The target is a DUF2442 domain-containing protein from Mycobacteriaceae.

Target sequence: MDLTGVRWEAVAEVSLRTTARGPVEEDVFFVFTYDDGTRIAIGLGDSDQLLPRLQALPGFDNEAFIRAMATSEEGSSVLWRR

Starting nanobody, numbered sequentially along the chain: QVQLQESGGGLVQAGGSLRLSCAASGYDGVIMFTAWYRQAPGKEREFVAAIFMGGFEAYADSVKGRFTISRDNAKNTVYLQMNSLKPEDTAVYYCAAFALEGGHFEAYWGQGTQVTVSS

Backbone model:
Amino acid sequence: MDLTGVRWEAVAEVSLRTTARGPVEEDVFFVFTYDDGTRIAIGLGDSDQLLPRLQALPGFDNEAFIRAMATSEEGSSVLWRR
Amino acid sequence: QVQLQESGGGLVQAGGSLRLSCAASGYDGVIMFTAWYRQAPGKEREFVAAIFMGGFEAYADSVKGRFTISRDNAKNTVYLQMNSLKPEDTAVYYCAAFALEGGHFEAYWGQGTQVTVSS
């Protein structure tokens, strides 16, 4: 499944946002910040191919992702920066 | 509902080896990754190692080169091979499975297995 909403070549930063909204709503989002400062958000559950694609980025911070997922606190963590 | 059973803990001399197992059952969703954490008395729980559904492995710096995580999909079991053990590796080791269910994230934890490394 294509992730057609993401212009990968223009992405400057990827962060993870966790919220305390469960179980009815999405509670984990990847936030993509483009070079021009615009941002889009894609829920972790929106595509099972999203995380593998992010892990292919050179320098993607898997440990930061794992730490964020192990807590129940809402917050934001930078996972990748070009 | 995911259920996790850890095993393989015990007492071992420094320099020795142990293999921990985390057997998973009862899940219908997608397990994104399985991780090992450890907690020593009076300390915060810390990440040890993780294996992702795509096979990617991640390790804490303190265990790189000594610990290896692996998965046997036929047995729904994740392993942590611990070599060159040190007294500072003494802790309760927890297995955790991190899954997506209905568009939200769920974490499932085992009850833990004690590892004690004597000098």
């Amino acid at each position: 499944m294509d992730l057609t909403g993401v212009r990968w070549e223009a992405v400057a930063e990827v962060s993870l946002r966790t919220t305390a909204r469960g179980p009815v709503e999405e509670d984990v989002f990847f936030v993509f910040t483009y070079d021009d400062g615009t941002r889009i958000a894609i829920g972790l559950g929106d595509s099972d191919q999203l995380l593998p694609r992010l892990q292919a980025l050179p320098g993607f911070d898997n440990e930061a992702f794992i730490r964020a997922m192990a807590t129940s606190e809402e917050g934001s963590s930078v996972l990748w920066r070009r | 509902q995911v259920q996790l059973q850890e095993s393989g803990g015990g007492l071992v001399q420094a320099g020795g080896s142990l293999r921990l197992s985390c057997a998973a059952s009862g899940y219908d969703g997608v397990i994104m990754f399985t991780a090992w954490y450890r907690q020593a008395p009076g300390k915060e729980r810390e990440f040890v190692a993780a294996i992702f559904m795509g096979g990617f492995e991640a390790y804490a710096d303190s265990v790189k080169g000594r610990f290896t995580i692996s998965r046997d999909n036929a047995k729904n079991t994740v392993y942590l091979q611990m070599n060159s053990l040190k007294p500072e590796d003494t802790a309760v080791y927890y297995c955790a499975a991190f899954a997506l269910e209905g568009g939200h994230f769920e974490a499932y934890w085992g009850q833990g297995t004690q590892v004690t490394v004597s000098s």

All structures and binding outcomes here come from prediction rather than measurement.

## Variant 1: F52S

F52S ranks worse than the starting design, which serves as the first reference. In CDR2, Phe52 lies against the target's helical residues Leu51, Gln55, Phe65 and Ile66. Serine yields no reliable pose, plausibly because it is too small and polar to cover this largely hydrophobic patch.

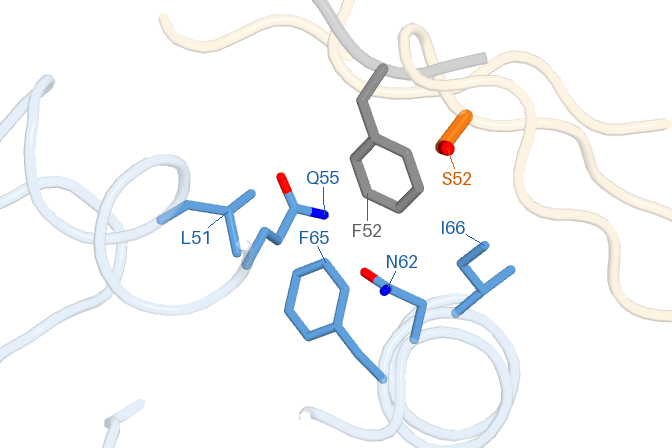
F52S, with the old side chain gray, the new one orange, and target Leu51, Gln55, Phe65 and Ile66 blue. These views use one predicted model apiece and draw its polar contacts as dashes; only those that persist from model to model count as bonds in the text.

## Variant 2: F33W/F52Q/F56S

F33W/F52Q/F56S is strongly disfavored by the calculation. Besides Phe52, it replaces Phe33 in CDR1, which covers target Phe65, Ile66 and Met69, and Phe56 in CDR2, which meets target Asn62. The binder's placement becomes uncertain, and the three effects cannot be separated.

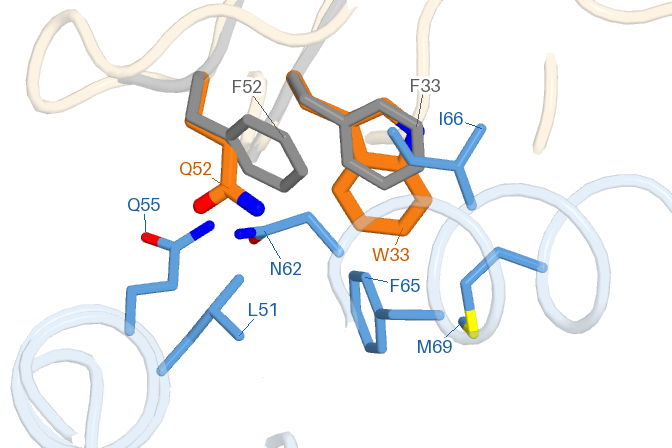
F52Q and F33W superimposed on the reference pose, near target Phe65, Ile66 and Met69.

## Variant 3: F33Y

With F33Y alone, predicted affinity falls. The added hydroxyl may be difficult to accommodate against target Phe65, Ile66 and Met69 in this background, although no dependable pose is available to show why.

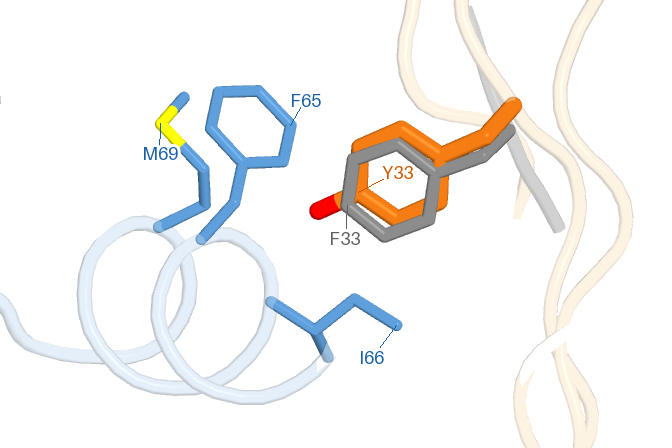
F33Y beside target Phe65, Ile66 and Met69.

## Variant 4: F105R

F105R is predicted to stabilize the complex and becomes the reference. In CDR3, Phe105 touches only target Met69. Arginine retains that contact, forms a salt bridge with target Asp27 and hydrogen-bonds to the target backbone at Asp27, Thr71, Ser72 and Glu73. Binder Gly103 and His104 also gain hydrogen bonds to that aspartate. A long, positive side chain appears to suit these acidic loops, outweighing the packing lost at binder Tyr37, Ala50 and Leu100.

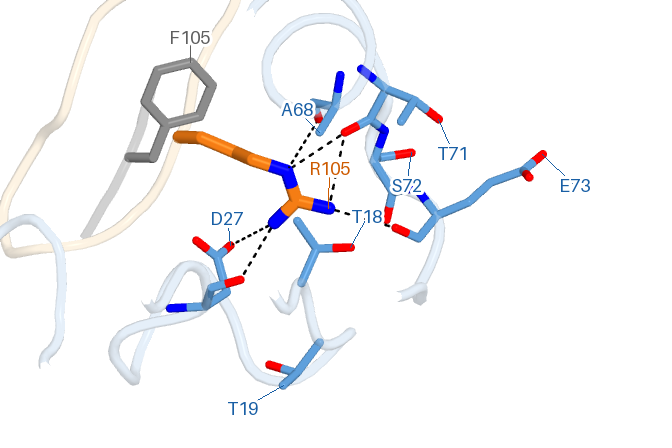
F105R among target Asp27, Thr71, Ser72 and Glu73.

## Variant 5: F52Y/F98Y/R105Y

Predicted affinity decreases sharply with F52Y/F98Y/R105Y. Hydroxyls are added to binder Phe52 and to Phe98, a CDR3 residue resting on target Met69 and Ala70, while the charge paired with target Asp27 disappears. Any of these could contribute, and the pose is unresolved.

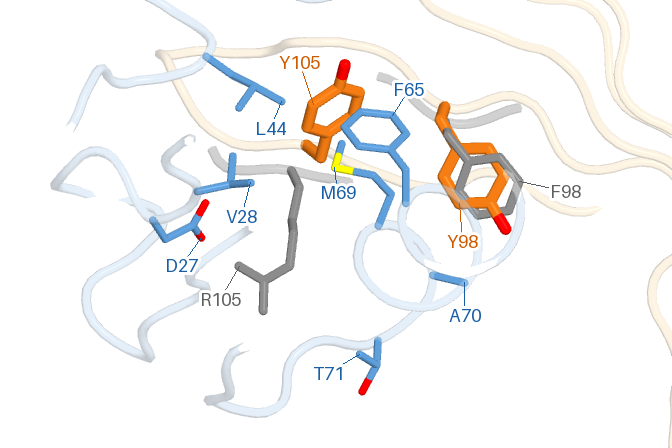
R105Y and F98Y superimposed on the reference pose, near target Asp27, Met69 and Ala70.

## Variant 6: F33W/G102Y/R105H

F33W/G102Y/R105H ranks far worse. It enlarges binder Phe33 and Gly102, the latter only grazing target Glu26. No reliable geometry emerges, but histidine, shorter and mostly neutral, is unlikely to reproduce arginine's salt bridge.

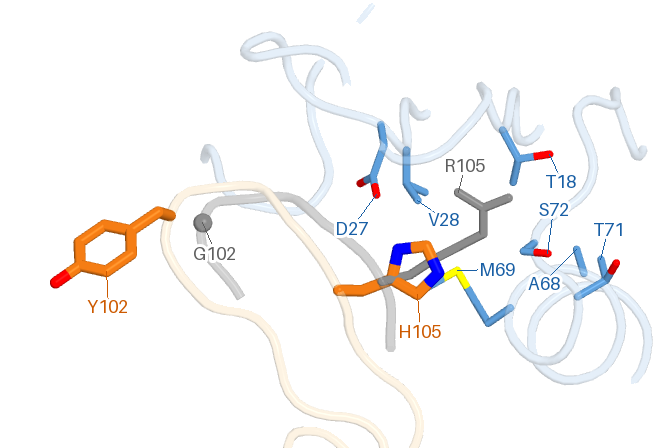
R105H and G102Y near target Asp27, Val28 and Met69.

## Variant 7: A58V

A58V is favored by the calculation and is carried forward. In CDR2, alanine scarcely reaches target Asn62 and Ile66, whereas valine packs against both. Its extra methyl groups probably fill a gap along the helix. Some CDR3 contacts also rearrange.

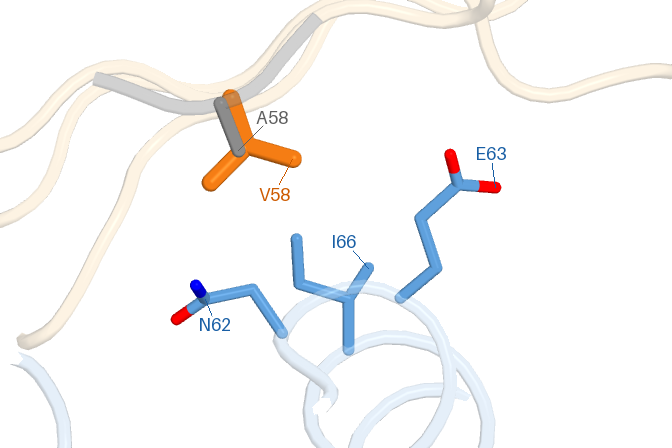
A58V beside target Asn62, Glu63 and Ile66.

## Variant 8: M32I/F56I

Predicted affinity rises with M32I/F56I, and both mutations enter the reference. In CDR1, Ile32 keeps methionine's contact with target Leu44 but exchanges target Met69 for Phe65. Binder Ile56 retains target Gln55 and gives up Asn62, which binder Phe52 now reaches. The compact, branched side chains may fit the helical surface better, although neither is tested alone.

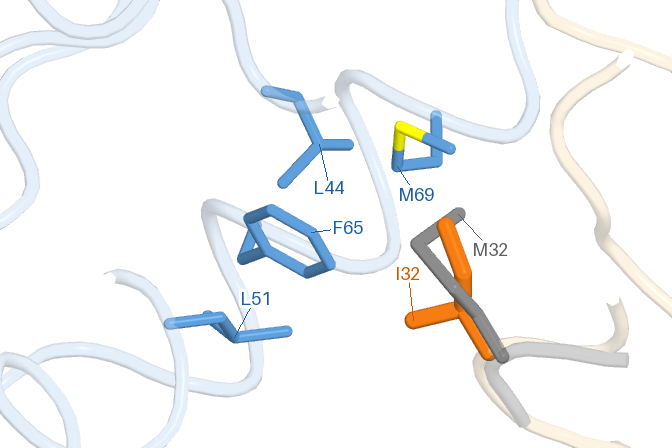
M32I near target Leu44, Phe65 and Met69.

## Variant 9: I56Y/H104Y/R105F

I56Y/H104Y/R105F is predicted to destabilize the complex substantially. Binder Tyr56 adds a hydrogen bond to target Asn62, and Tyr104 bonds to the target backbone from Gly22 to Glu25. However, target Asp27 loses its salt bridge and its bonds to binder positions 103 and 104. The new interactions apparently cannot replace that network.

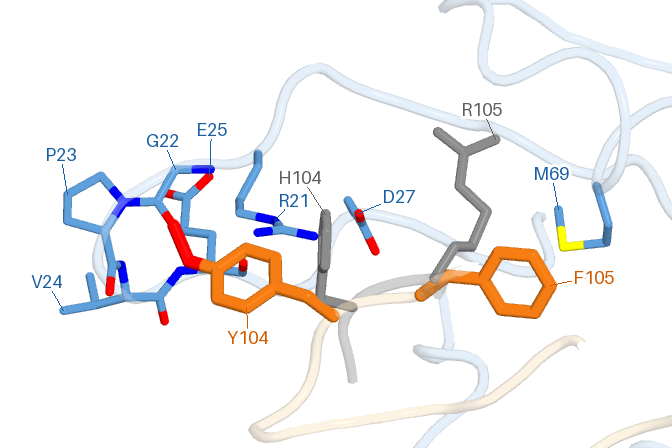
R105F and H104Y near target Gly22, Glu25, Asp27 and Met69.

## Variant 10: F33Y/H104R

F33Y/H104R leaves predicted affinity essentially unchanged, so the reference stands. Binder Tyr33 preserves the ring's packing and, in this background, hydrogen-bonds to the backbone of target Ile66. Arg104 trades histidine's bond to target Asp27 for backbone bonds along the same loop. The mutations may each be neutral or may cancel.

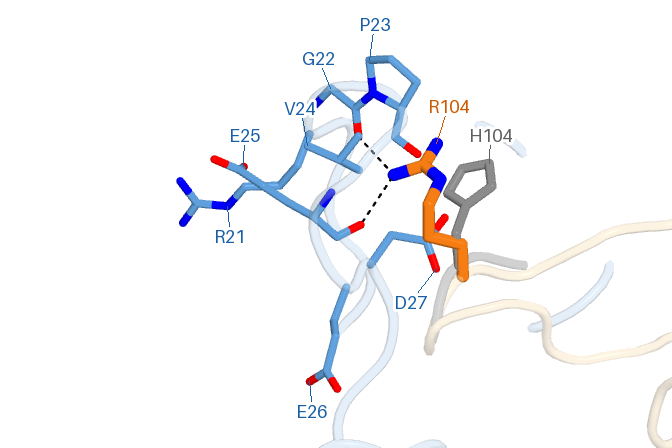
H104R along the target segment from Arg21 to Asp27.

## Variant 11: F33V/F98L/R105Y

The calculation strongly disfavors F33V/F98L/R105Y. Binder Val33 has no persistent contact, Leu98 exchanges target Ala70 for Phe65, and Tyr105 leaves target Asp27 for Leu44 and Gly45. The pose shifts, suggesting that both the hydrophobic and the charged attachment are disturbed.

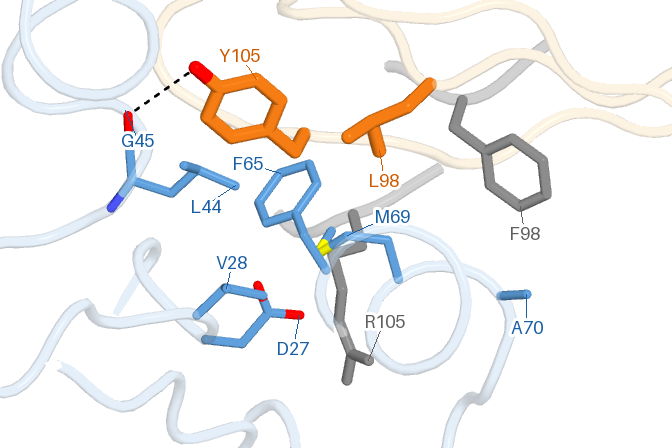
R105Y and F98L near target Asp27, Leu44, Phe65 and Met69.

## Variant 12: G103R/H104R

G103R/H104R ranks about level with the reference and is not retained. Binder Arg103 adds salt bridges to target Glu26 and Asp46, but Arg104 loses histidine's loop contacts and only brushes target Asp27. The added positive charge brings no evident net benefit.

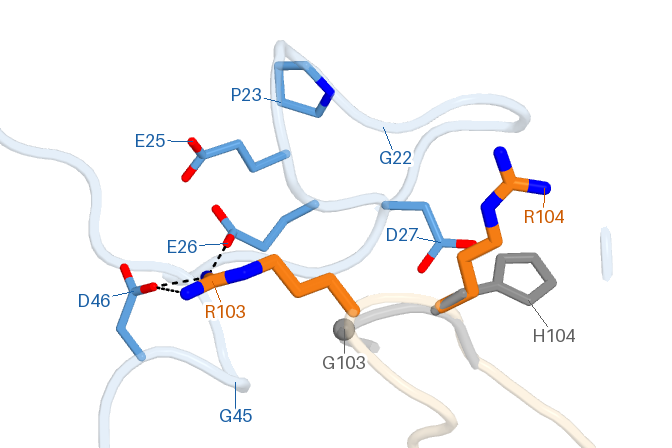
G103R and H104R near target Glu26, Asp27 and Asp46.

## Variant 13: F33M/F98L/L100S

With F33M/F98L/L100S, predicted affinity falls steeply. Binder Met33 reaches only target Ile66, Leu98 again exchanges target Ala70 for Phe65, and Ser100 gives up most of leucine's contact with target Leu44. Since Arg105 is still present, the result suggests that hydrophobic coverage matters in its own right.

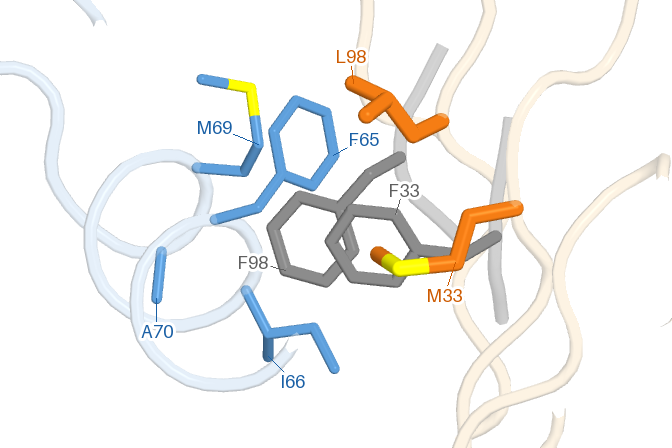
F33M and F98L beside target Phe65, Ile66, Met69 and Ala70.

## Variant 14: G103R

G103R alone makes no appreciable difference to the ranking and is set aside. Arginine again pairs with target Glu26 and Asp46, while glycine's backbone bond to target Asp27 disappears. Because variant 12 keeps that bond and also fails to improve, these salt bridges may simply be worth little.

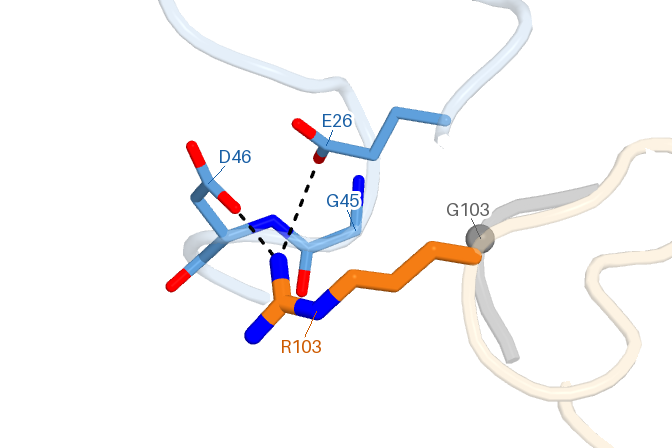
G103R near target Glu26, Gly45 and Asp46.

## Variant 15: I32L/F52R/G103H

I32L/F52R/G103H ranks far below the reference. It alters binder residues touching target Leu44, Phe65 and Asp27, and the complex cannot be modelled with confidence. A charge at the hydrophobic site of binder Phe52 is a plausible cause, though not an isolated one.

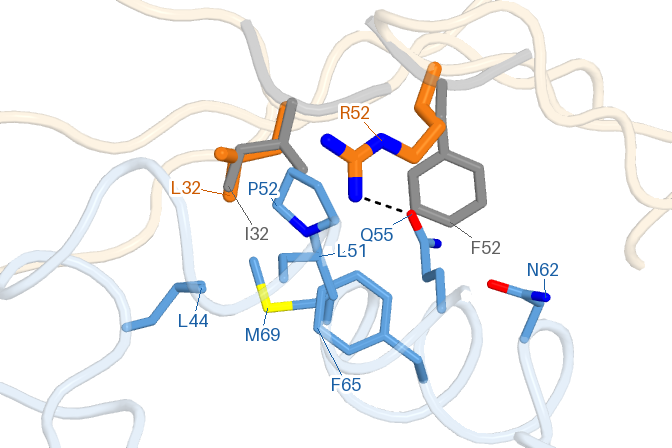
F52R and I32L near target Leu44, Leu51 and Phe65.

## Variant 16: H104K

Predicted affinity holds roughly steady with H104K, and histidine is kept. Lysine remains against the target loop, hydrogen-bonding to its Gly22 backbone instead of Asp27. This binder position seems to tolerate several polar, basic side chains.

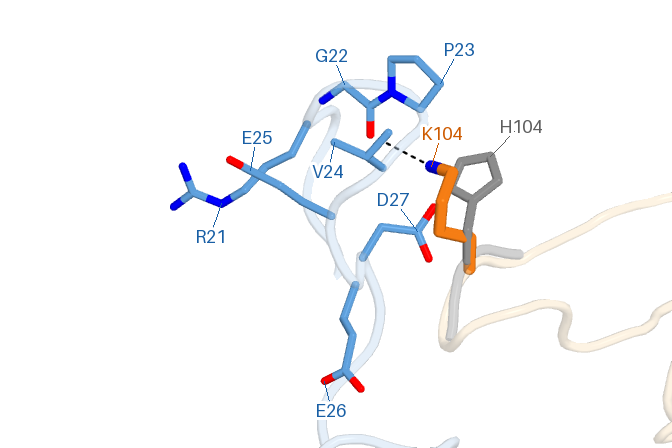
H104K along the target segment from Arg21 to Asp27.

## Variant 17: F33Y/G54N/F98M

Predicted affinity increases with F33Y/G54N/F98M, which becomes the reference. Binder Tyr33 again bonds to the backbone of target Ile66. In CDR2, Asn54 hydrogen-bonds to target Gln55, where glycine has no lasting contact, and binder Met98 keeps target Met69 while releasing Ala70. The added bonds may explain the gain, but no single mutation can be credited, particularly as F33Y is disfavored alone in the starting design and belongs to a neutral pair in variant 10.

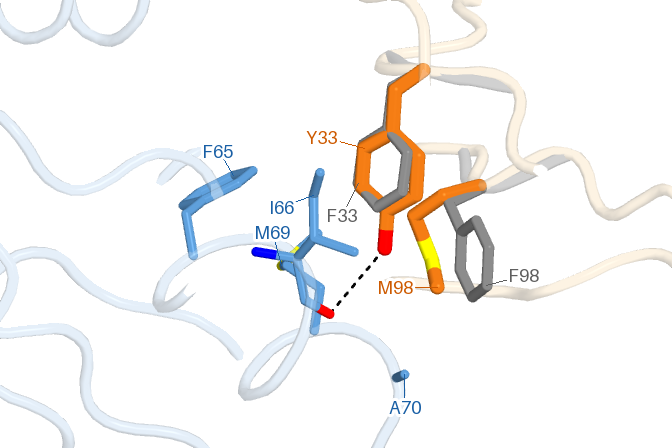
F33Y and F98M beside target Phe65, Ile66, Met69 and Ala70.

## Variant 18: F52H/H104V

F52H/H104V is predicted to destabilize the complex greatly. A smaller, polar ring replaces the phenyl group on target Leu51, Phe65 and Ile66, and valine's side chain cannot hydrogen-bond to target Asp27. Without a trustworthy pose, either explanation remains tentative.

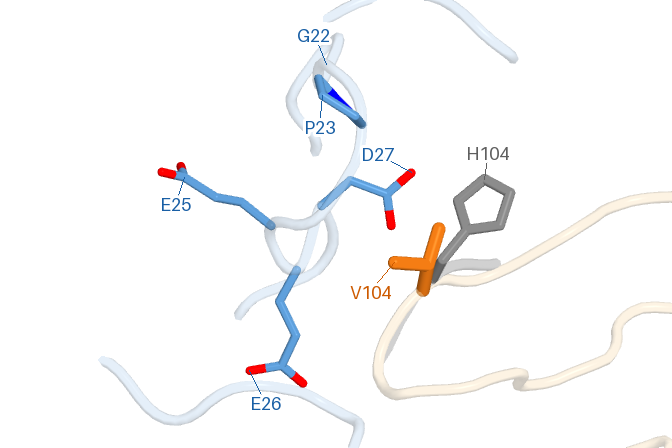
H104V near target Gly22, Pro23 and Asp27.

## Variant 19: F52H/L100K

F52H/L100K ranks far worse. Lysine introduces a charge where binder Leu100 meets target Leu44, and the pose is again uncertain. The mutation shared with variant 18 points toward the loss of Phe52, without proving it responsible.

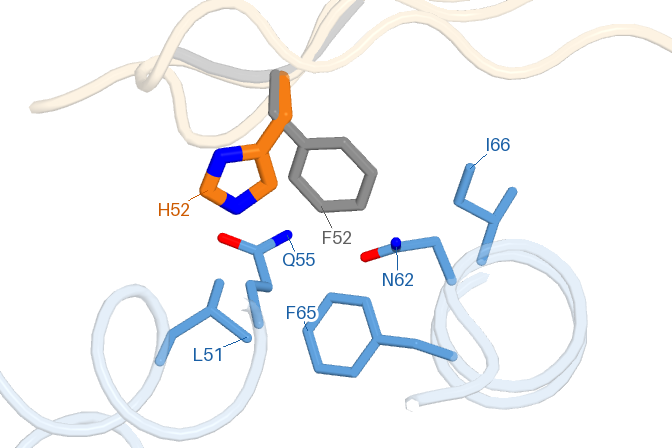
F52H superimposed on the reference pose, near target Leu51, Phe65 and Ile66.

## The resulting design

The best design is variant 17, which carries M32I/F33Y/G54N/F56I/A58V/F98M/F105R. It ranks far better than the starting nanobody, and its interface is predicted with confidence.

Final sequence: QVQLQESGGGLVQAGGSLRLSCAASGYDGVIIYTAWYRQAPGKEREFVAAIFMNGIEVYADSVKGRFTISRDNAKNTVYLQMNSLKPEDTAVYYCAAMALEGGHREAYWGQGTQVTVSS

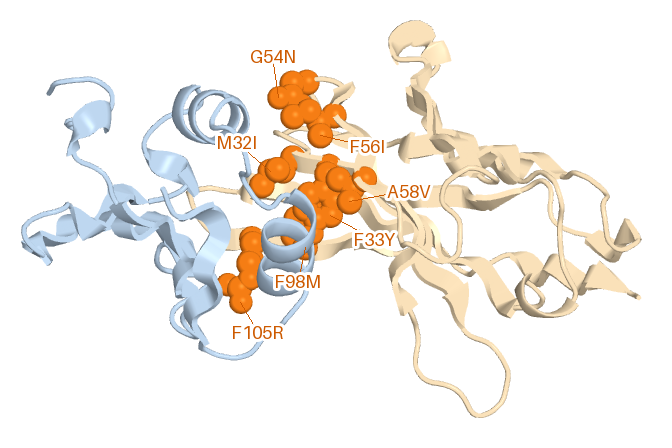
The final complex, with the target pale blue, the binder pale orange and the mutated side chains as orange spheres.

The predictions favor a binder that engages two target surfaces. On the helical patch around target Phe65, Ile66 and Met69, they favor phenylalanine at binder position 52 and an aromatic ring at 33, either phenylalanine or, in the later backgrounds, tyrosine. Valine is preferred to alanine at 58. Binder Ile32, Phe47, Ile56, Met98 and Leu100 supply the surrounding nonpolar packing, and Asn54 adds a hydrogen bond, although their individual contributions are untested.

At the acidic loop around target Asp27, the predictions favor arginine at binder position 105, which combines a salt bridge with several hydrogen bonds to the target backbone. Binder Gly103 and His104 support it, but further positive charge at those positions offers no predicted gain. The changes to avoid are replacing Phe52, removing the ring at 33 or enlarging it to tryptophan, and giving up Arg105. Every variant containing one of these is disfavored, though most carry other mutations as well.